Scientist: The target is a bacterial PIG-L family deacetylase: MRIACVFAHQDDEKACLATLLRLRAERGAEIAFIATTNGDKGMSWDPSIPLAEAAVVREREMSAVAAALGGSYVCLGEPDQFLFDAPRVRLALIEALRAAAPDLIFTHNPAEYSVDHDATARLTTHAALMTTIASVETNSPALARVPAIFHCDPGPGHGFDGTHFVTFDEAVADKKARIVRLHDSQMAVMRELRGVDYADLQRDADRQTGARLVQPYAEVFRPCLMERRIPTASLLP

The starting minibinder is: GKIRFYFDAEDGYKYIVVLIQNPDMDPILGVNAEKDDDGEFYVEVPAEDLPSDDYTLTIIASKGIRSEVLAEVKVRIDQ

The two are predicted to dock like this:
Amino acid sequence: MRIACVFAHQDDEKACLATLLRLRAERGAEIAFIATTNGDKGMSWDPSIPLAEAAVVREREMSAVAAALGGSYVCLGEPDQFLFDAPRVRLALIEALRAAAPDLIFTHNPAEYSVDHDATARLTTHAALMTTIASVETNSPALARVPAIFHCDPGPGHGFDGTHFVTFDEAVADKKARIVRLHDSQMAVMRELRGVDYADLQRDADRQTGARLVQPYAEVFRPCLMERRIPTASLLP
Amino acid sequence: GKIRFYFDAEDGYKYIVVLIQNPDMDPILGVNAEKDDDGEFYVEVPAEDLPSDDYTLTIIASKGIRSEVLAEVKVRIDQ
């Protein structure tokens, strides 16, 4: 099973990270991470840091996350906060998806708090459909099938009606937390600006989702059902 | 104290990062590589972060768009 994770920023994979850990361990899943933006506005607590240096820090951190999952990472390089669905960006995402050749995609919910998240979700839906169209030419060959797509929980305030829960235990929650901590810049942002441990905050969110099922932890998803051209896929029980 | 791990790599990478994992493959740290005065690459880690155990170091580097794994090295720390 081949999985592509298409997110706007370097840390957004936290929404499915426990699911990825379980899919890798239990199903031998191969994981490719694709970031649409370079995350260069994500170190704003220190305005003396040049945007180009911030982008390198975020890329290093995401490369370590990918390696921890035995996976790959590619960044499309659009500036953080300024992602648009333009022909160049769409073709770059189609190429990245063709190169990854996924059976299944995780991405943002279309209704999100961030304009980059909204744009990434819409880009991903359209790019996935276009991966099979041979007249859309990229360096990698067209896919034989459209990948299945799951949208990740955007958090409170967006009316997300999740339908697919993946539960997990303390051991998986601990592994997830260690991977989240590899985003040192984001750990620092949350500590400096809000006085919280970012990994603990994510664990608490997963605990709240799990409580709905009387389980220790869960992540929750909703399948993309647009256009009947997107196939169904199973997740973990 | 501190612990250093030295390794060989070519020049010209935009960055080099070392992922340190315990025997269960849990990530412990992601550490930026530096050069010493002799031009040798190393990573430096607080000794309290690496209790006595076996570890796997994954050396990851990038020249631009895509990262690559240069090596995986197993080390034993005894302290």
């Amino acid at each position: 099973m081949r999985i592509a994770c298409v997110f706007a920023h370097q840390d957004d994979e936290k929404a499915c990270l426990a699911t990825l850990l379980r899919l890798r361990a239990e199903r031998g899943a191969e994981i490719a991470f694709i970031a649409t933006t370079n995350g260069d506005k994500g170190m704003s607590w220190d305005p003396s840091i040049p945007l180009a240096e911030a982008a390198v820090v975020r890329e290093r951190e995401m490369s370590a996350v990918a390696a921890a999952l035995g996976g790959s990472y590619v960044c499309l390089g659009e500036p953080d906060q300024f992602l648009f669905d333009a022909p160049r960006v769409r073709l770059a995402l189609i190429e990245a998806l063709r190169a990854a050749a996924p059976d299944l995609i995780f991405t943002h919910n279309p209704a999100e708090y961030s304009v980059d998240h909204d744009a990434t979700a819409r880009l991903t839906t359209h790019a996935a459909l276009m991966t099979t169209i041979a007249s859309v030419e990229t360096n990698s060959p067209a896919l034989a099938r459209v990948p299945a797509i799951f949208h990740c929980d955007p958090g409170p305030g967006h009316g997300f009606d999740g339908t697919h829960f993946v539960t997990f235990d303390e051991a998986v929650a601990d592994k997830k937390a260690r991977i989240v901590r590899l985003h040192d810049s984001q750990m620092a942002v949350m500590r400096e600006l809000r006085g919280v441990d970012y990994a603990d905050l994510q664990r608490d969110a997963d605990r709240q989702t799990g409580a709905r099922l009387v389980q220790p932890y869960a992540e929750v998803f909703r399948p993309c059902l647009m256009e009947r051209r997107i196939p169904t896929a199973s997740l973990l029980p | 104290g501190k612990i250093r791990f030295y390794f060989d790599a070519e020049d010209g990478y935009k960055y080099i990062v070392v992922l340190i994992q315990n025997p269960d493959m849990d990530p412990i740290l992601g550490v930026n590589a530096e050069k010493d005065d002799d031009g040798e690459f190393y990573v430096e880690v607080p000794a309290e972060d690496l209790p006595s155990d076996d570890y796997t170091l994954t050396i990851i580097a990038s020249k631009g768009i895509r990262s690559e794994v240069l090596a995986e090295v197993k080390v034993r720390i005894d302290q």

Colleague: Every structure and binding outcome here comes from computation, not from measurement.

Scientist: Do the binder edits Y15R and R66Q together help or hurt binding?

Colleague: They are predicted to hurt. Binder Tyr15 lies against the target's helical Val56, Glu59, Arg60 and Ser63, hydrogen-bonding to Ser63, while binder Arg66 only grazes the target. The variant has no reliable placement, but losing the ring may matter, and arginine could repel target Arg60.

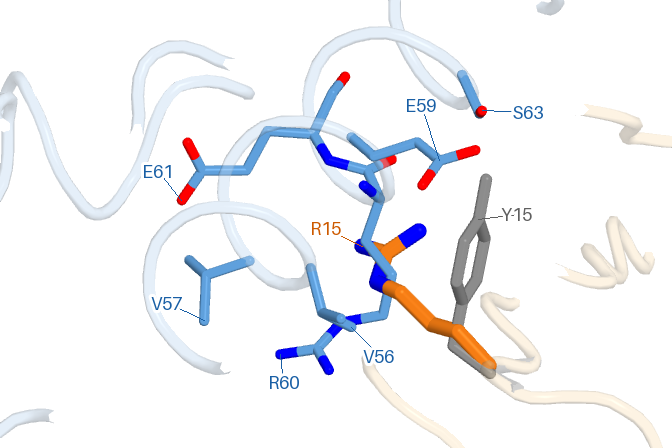
Y15R overlaid on the parent's pose near target Glu59, Arg60 and Ser63, with the old side chain gray, the new orange and target residues blue. Here and below, any dashes link polar atoms that lie close in one sampled model; the discussion ignores those that don't recur across predictions.

Scientist: Is the target bound less tightly after Y15R, V17A and R66A?

Colleague: Yes, less tightly in the prediction, again without a dependable pose. Binder Val17 only brushes target Arg60. Both candidates replace the ring at 15 and the arginine at 66, so I can't separate those losses.

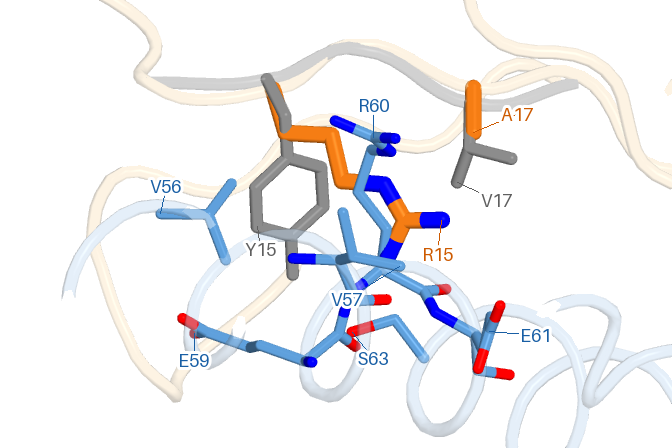
Y15R and V17A overlaid on the parent's pose near target Val56, Glu59 and Arg60.

Scientist: Is the candidate with D26I and G30N predicted to be the better binder?

Colleague: No, predicted worse, and its position is uncertain. Binder Asp26, in a loop, forms a salt bridge with target Lys175, which isoleucine cannot make. Asparagine also adds bulk where binder Gly30 skims target Leu182. Either could contribute.

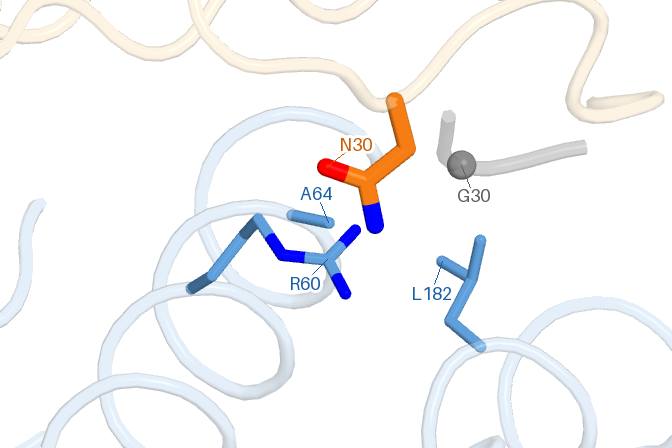
G30N beside target Arg60, Ala64 and Leu182.

Scientist: Is binding better after Y15F, or not?

Colleague: Far better, by prediction, so this becomes the parent sequence. Phe15 keeps the ring's packing but gives up the hydrogen bond to target Ser63. Binder Ser62 gains a hydrogen bond to target Glu59, and binder Ile65 settles against target Val74. Removing the hydroxyl may let this version of the binder seat differently.

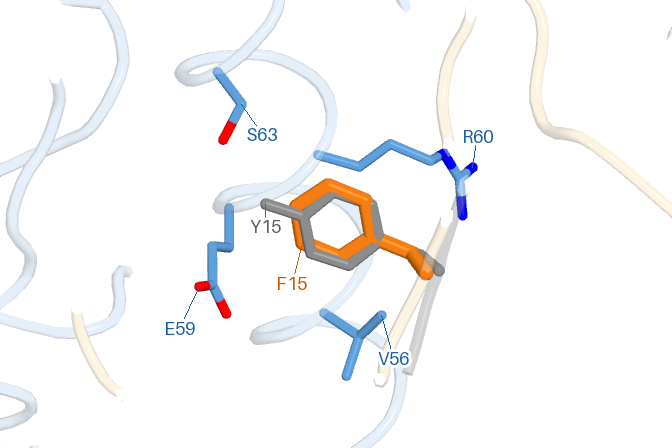
Y15F among target Val56, Glu59, Arg60 and Ser63.

Scientist: Are F15Y, I60V and R66E bad news for binding?

Colleague: Yes, very bad news in the model, with no trustworthy pose. They undo the previous gain, shorten binder Ile60 against target Ala67, and reverse the charge of binder Arg66, which now rests on target Val74. No single edit can take the blame.

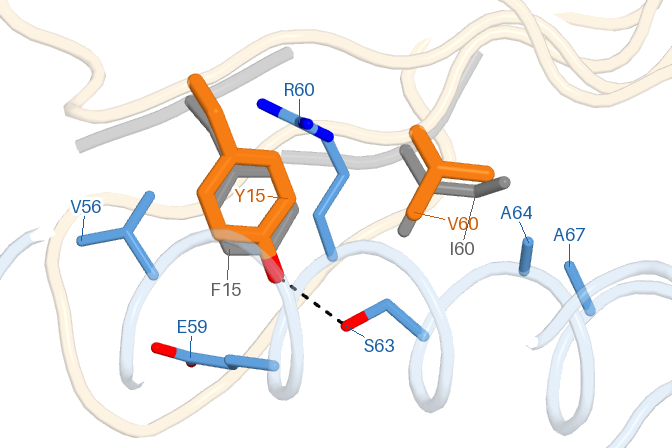
F15Y and I60V near target Glu59, Arg60, Ser63 and Ala67.

Scientist: Does L19Q help or hurt?

Colleague: It hurts predicted binding badly. Leu19, on the binder's second strand, nestles against target Ala67, Ala68 and Leu182. Glutamine yields no convincing pose, probably because its amide would shed water on a nonpolar patch with little to bond to.

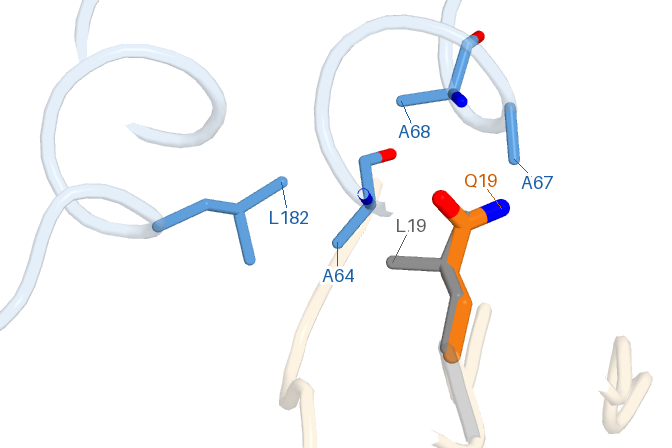
L19Q overlaid on the parent's pose near target Ala67, Ala68 and Leu182.

Scientist: Will the target be held less tightly after K14A and I65K?

Colleague: Yes, less tightly in the model. Binder Ala14 loses the lysine's salt bridge to target Glu59. Binder Lys65 keeps the backbone pairing with target Cys75 and adds a backbone hydrogen bond to Glu59, but stops packing on Val74. Binder Ser67 also loses its backbone bond to target Tyr73. The losses seem to outweigh the gains.

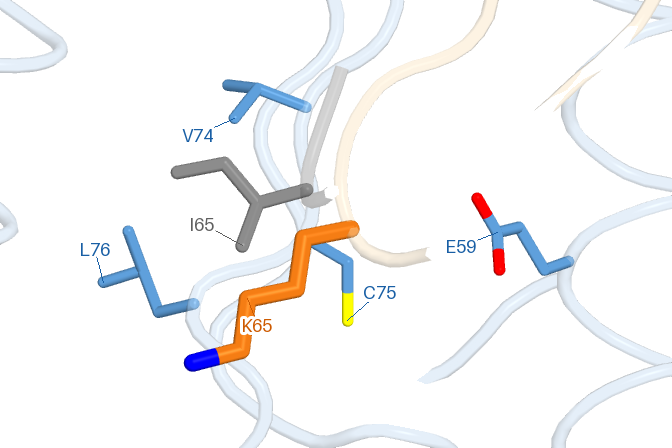
I65K near target Glu59, Val74 and Cys75.

Scientist: Do V17L, L19Y and D26A make a better predicted binder?

Colleague: No, predicted far worse, with no settled pose. Binder Val17 and Leu19 both grow where they already meet the target, at Arg60 and the alanine patch respectively, so crowding is plausible. Binder Ala26 also cannot bridge to target Lys175.

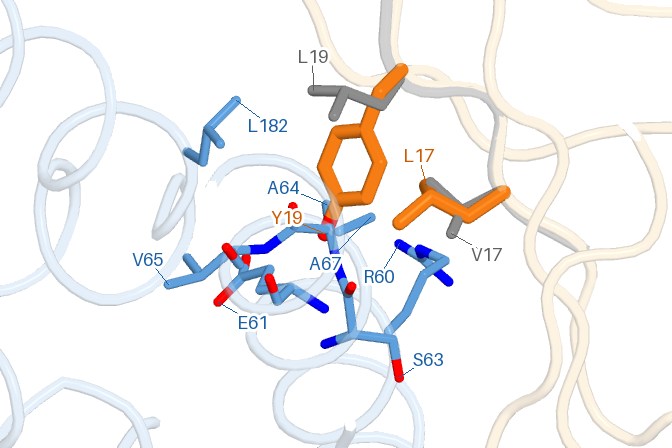
L19Y and V17L overlaid on the parent's pose near target Arg60, Ala64, Ala67 and Leu182.

Scientist: Is binding better after D26S and I65L?

Colleague: Not better; it is predicted about the same, so the parent sequence stays. Binder Ser26 loses the bridge to target Lys175. Binder Leu65 loses the packing on target Val74 but keeps its backbone bond to Cys75. Neither lost contact appears essential.

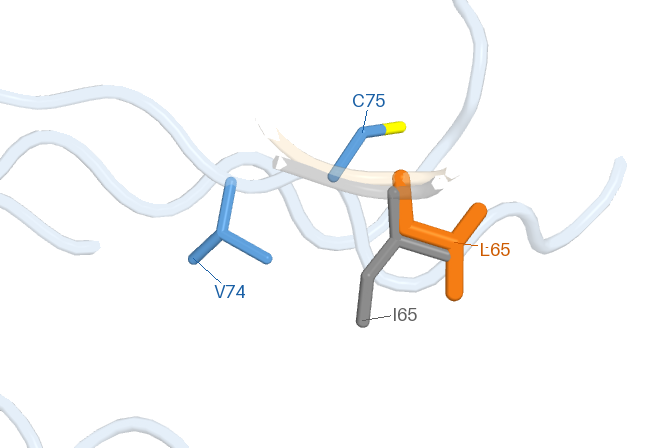
I65L beside target Val74 and Cys75.

Scientist: Are G30A and I60V bad news?

Colleague: No, good news for predicted binding, and both enter the parent sequence. Binder Ala30 lightly touches target Ala64 and Leu182, while binder Val60 eases off target Ala67 to a glancing contact. Such faint contacts don't explain the gain or show which edit provides it.

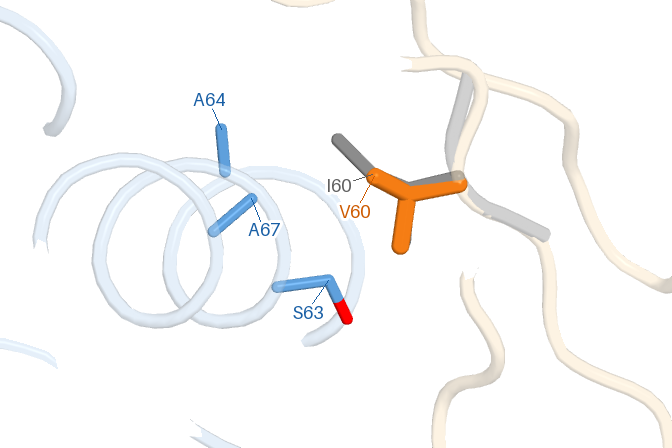
I60V near target Ser63, Ala64 and Ala67.

Scientist: Do V17N and L19K help or hurt?

Colleague: The prediction is that they hurt greatly, leaving no credible pose. Binder Val17 loses its nonpolar surface against target Arg60, and lysine brings a charge to the patch around target Ala67 and Ala68. That fits the result for glutamine at 19, although two edits are involved here.

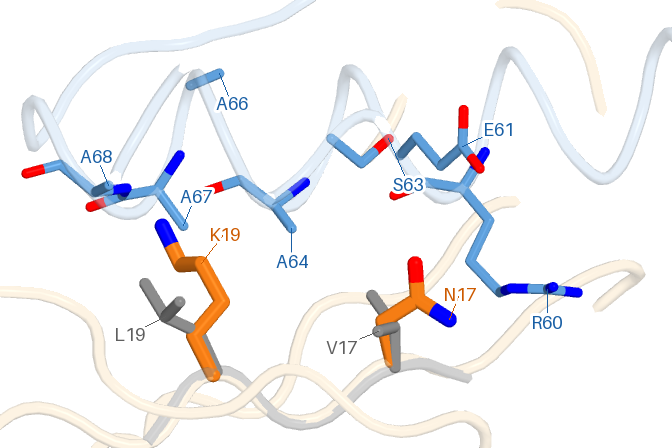
L19K and V17N overlaid on the parent's pose near target Arg60, Ala64, Ala67 and Ala68.

Scientist: Is the target bound less tightly with F15Y, N32D and S67N?

Colleague: Yes, less tightly as computed. Binder Tyr15 hydrogen-bonds to target Glu59 and Ser63 but leaves Val56. Binder Asp32 adds a salt bridge to target Arg60, and binder Asn67 adds packing and a hydrogen bond with target Tyr73. These mostly look like gains, so the contacts don't account for the decline.

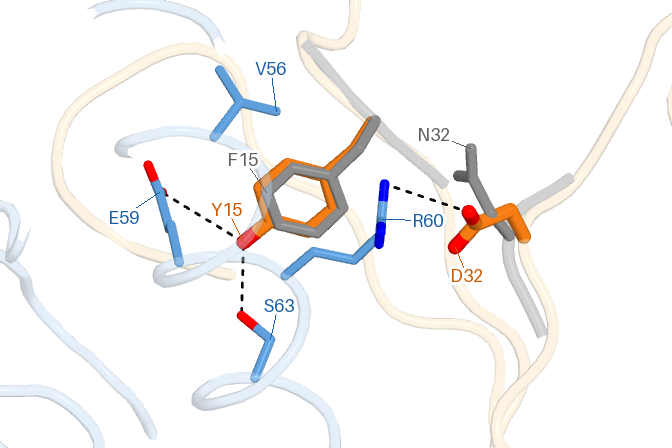
F15Y and N32D near target Val56, Glu59, Arg60 and Ser63.

Scientist: Is N32D alone predicted to give a better binder?

Colleague: No, predicted far worse. On the binder's third strand, Asp32 still leans on target Arg60 and adds the salt bridge. Perhaps, in this arrangement, stripping water from the charges costs more than pairing them returns, but the contacts alone offer no explanation.

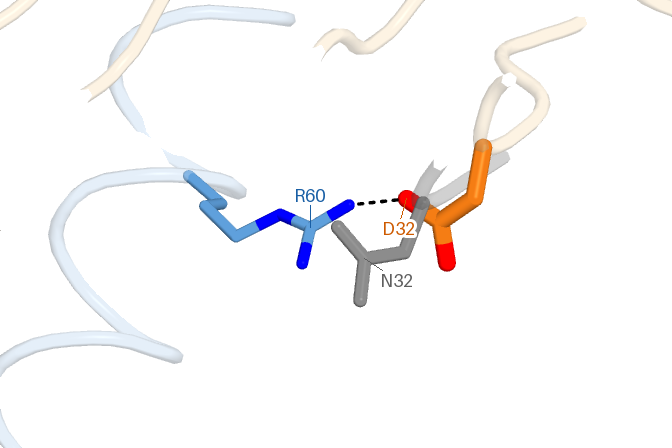
N32D beside target Arg60.

Scientist: Is binding better after T58A and S62Q, or not?

Colleague: It's predicted to be worse. Both sit on the binder's sixth strand. Ala58 loses threonine's slight touch on target Ala67, and Gln62 retains the hydrogen bond to target Glu59. With so little changing, the cause is unclear, though threonine generally suits a strand better than alanine.

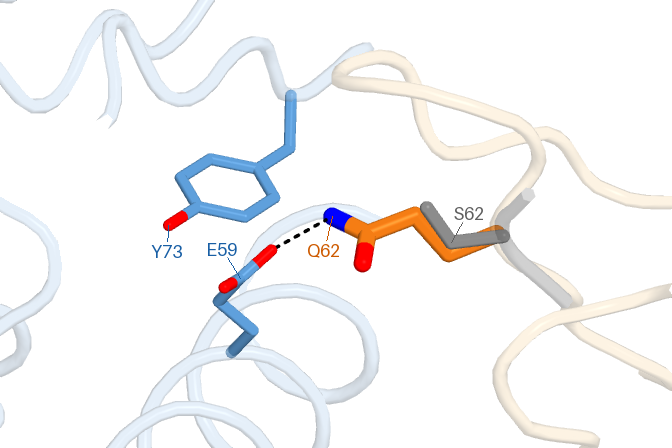
S62Q near target Glu59 and Tyr73.

Scientist: Are F15D, P27W and R66M bad news?

Colleague: Yes, very bad news in the prediction, and the pose is unresolved. Binder Asp15 swaps the ring for a negative charge near target Glu59. Bulky tryptophan replaces binder Pro27, which fits against target Arg178, Ile179 and Leu182, and methionine replaces binder Arg66 at target Val74. Any of them could contribute.

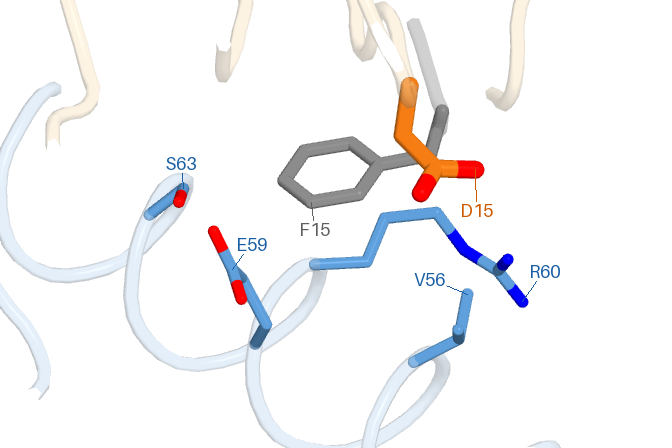
F15D among target Val56, Glu59, Arg60 and Ser63.

Scientist: Do D24N and R66K help or hurt?

Colleague: Neither, as modelled, so the parent sequence is kept. Binder Asn24 preserves a backbone hydrogen bond to target Lys175, and binder Lys66 rests on target Val74 as arginine does. Neither contact seems to need the original side chain.

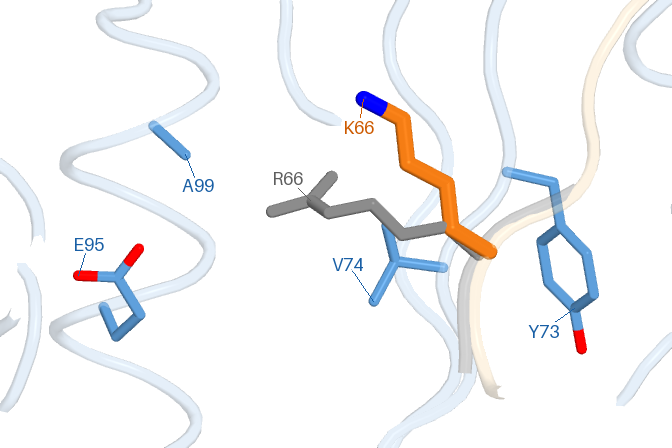
R66K near target Tyr73 and Val74.

Scientist: Will the target be bound less tightly after F15Y, L19V and N32D?

Colleague: No, more tightly by prediction, and all three are carried forward. Binder Val19 trades target Leu182 for Ala64 while keeping Ala67 and Ala68. Binder Tyr15 hydrogen-bonds to target Glu59 and Ser63, and binder Asp32 bridges to target Arg60. Nearby, binder Gln21 gains a bond to target Ala68's backbone and binder Met25 reaches target Leu21, while binder Asp26 lets go of target Lys175.

F15Y and N32D fare worse with S67N, so the smaller valine may allow a seating that suits them. L19V never appears alone, though, so the credit belongs to the combination.

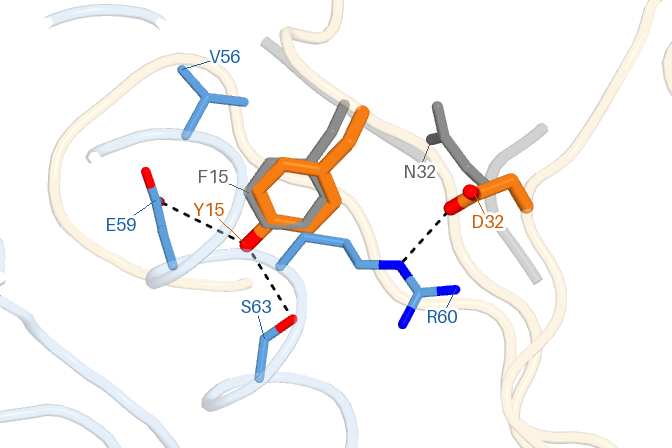
F15Y and N32D beside target Val56, Glu59, Arg60 and Ser63.

Scientist: Which design is best overall?

Colleague: That one, with a confidently modelled interface and far better predicted binding than the start. Its net edits are L19V, G30A, N32D and I60V: GKIRFYFDAEDGYKYIVVVIQNPDMDPILAVDAEKDDDGEFYVEVPAEDLPSDDYTLTIVASKGIRSEVLAEVKVRIDQ

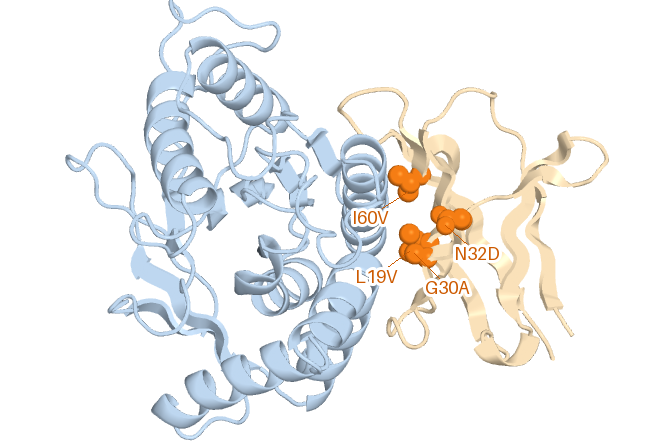
The final complex, with the target pale blue, the binder pale orange and side chains that differ from the start as orange spheres.

Scientist: What does this target want from a binder?

Colleague: The predictions favor a binder strand laid along the target helix from Val56 to Ala68. Binder position 15 wants an aromatic ring, with phenylalanine or tyrosine preferred according to the other edits. Position 19 wants a modest aliphatic side chain against the target's alanines, and valine suits 17. Lys14 and Ser62 engage target Glu59, while small residues serve at 30 and 60. Binder residues 65 to 67 pair with the backbone of the target's Tyr73 to Cys75 strand, and the loop around binder 26 meets target Arg178.

The predictions disfavor polar residues at 19, and combinations that put a charge at 15 or extra bulk at 17, 19 or 27. Asp32 is favored only alongside Tyr15 and Val19, so avoid assuming that an added salt bridge is a gain by itself.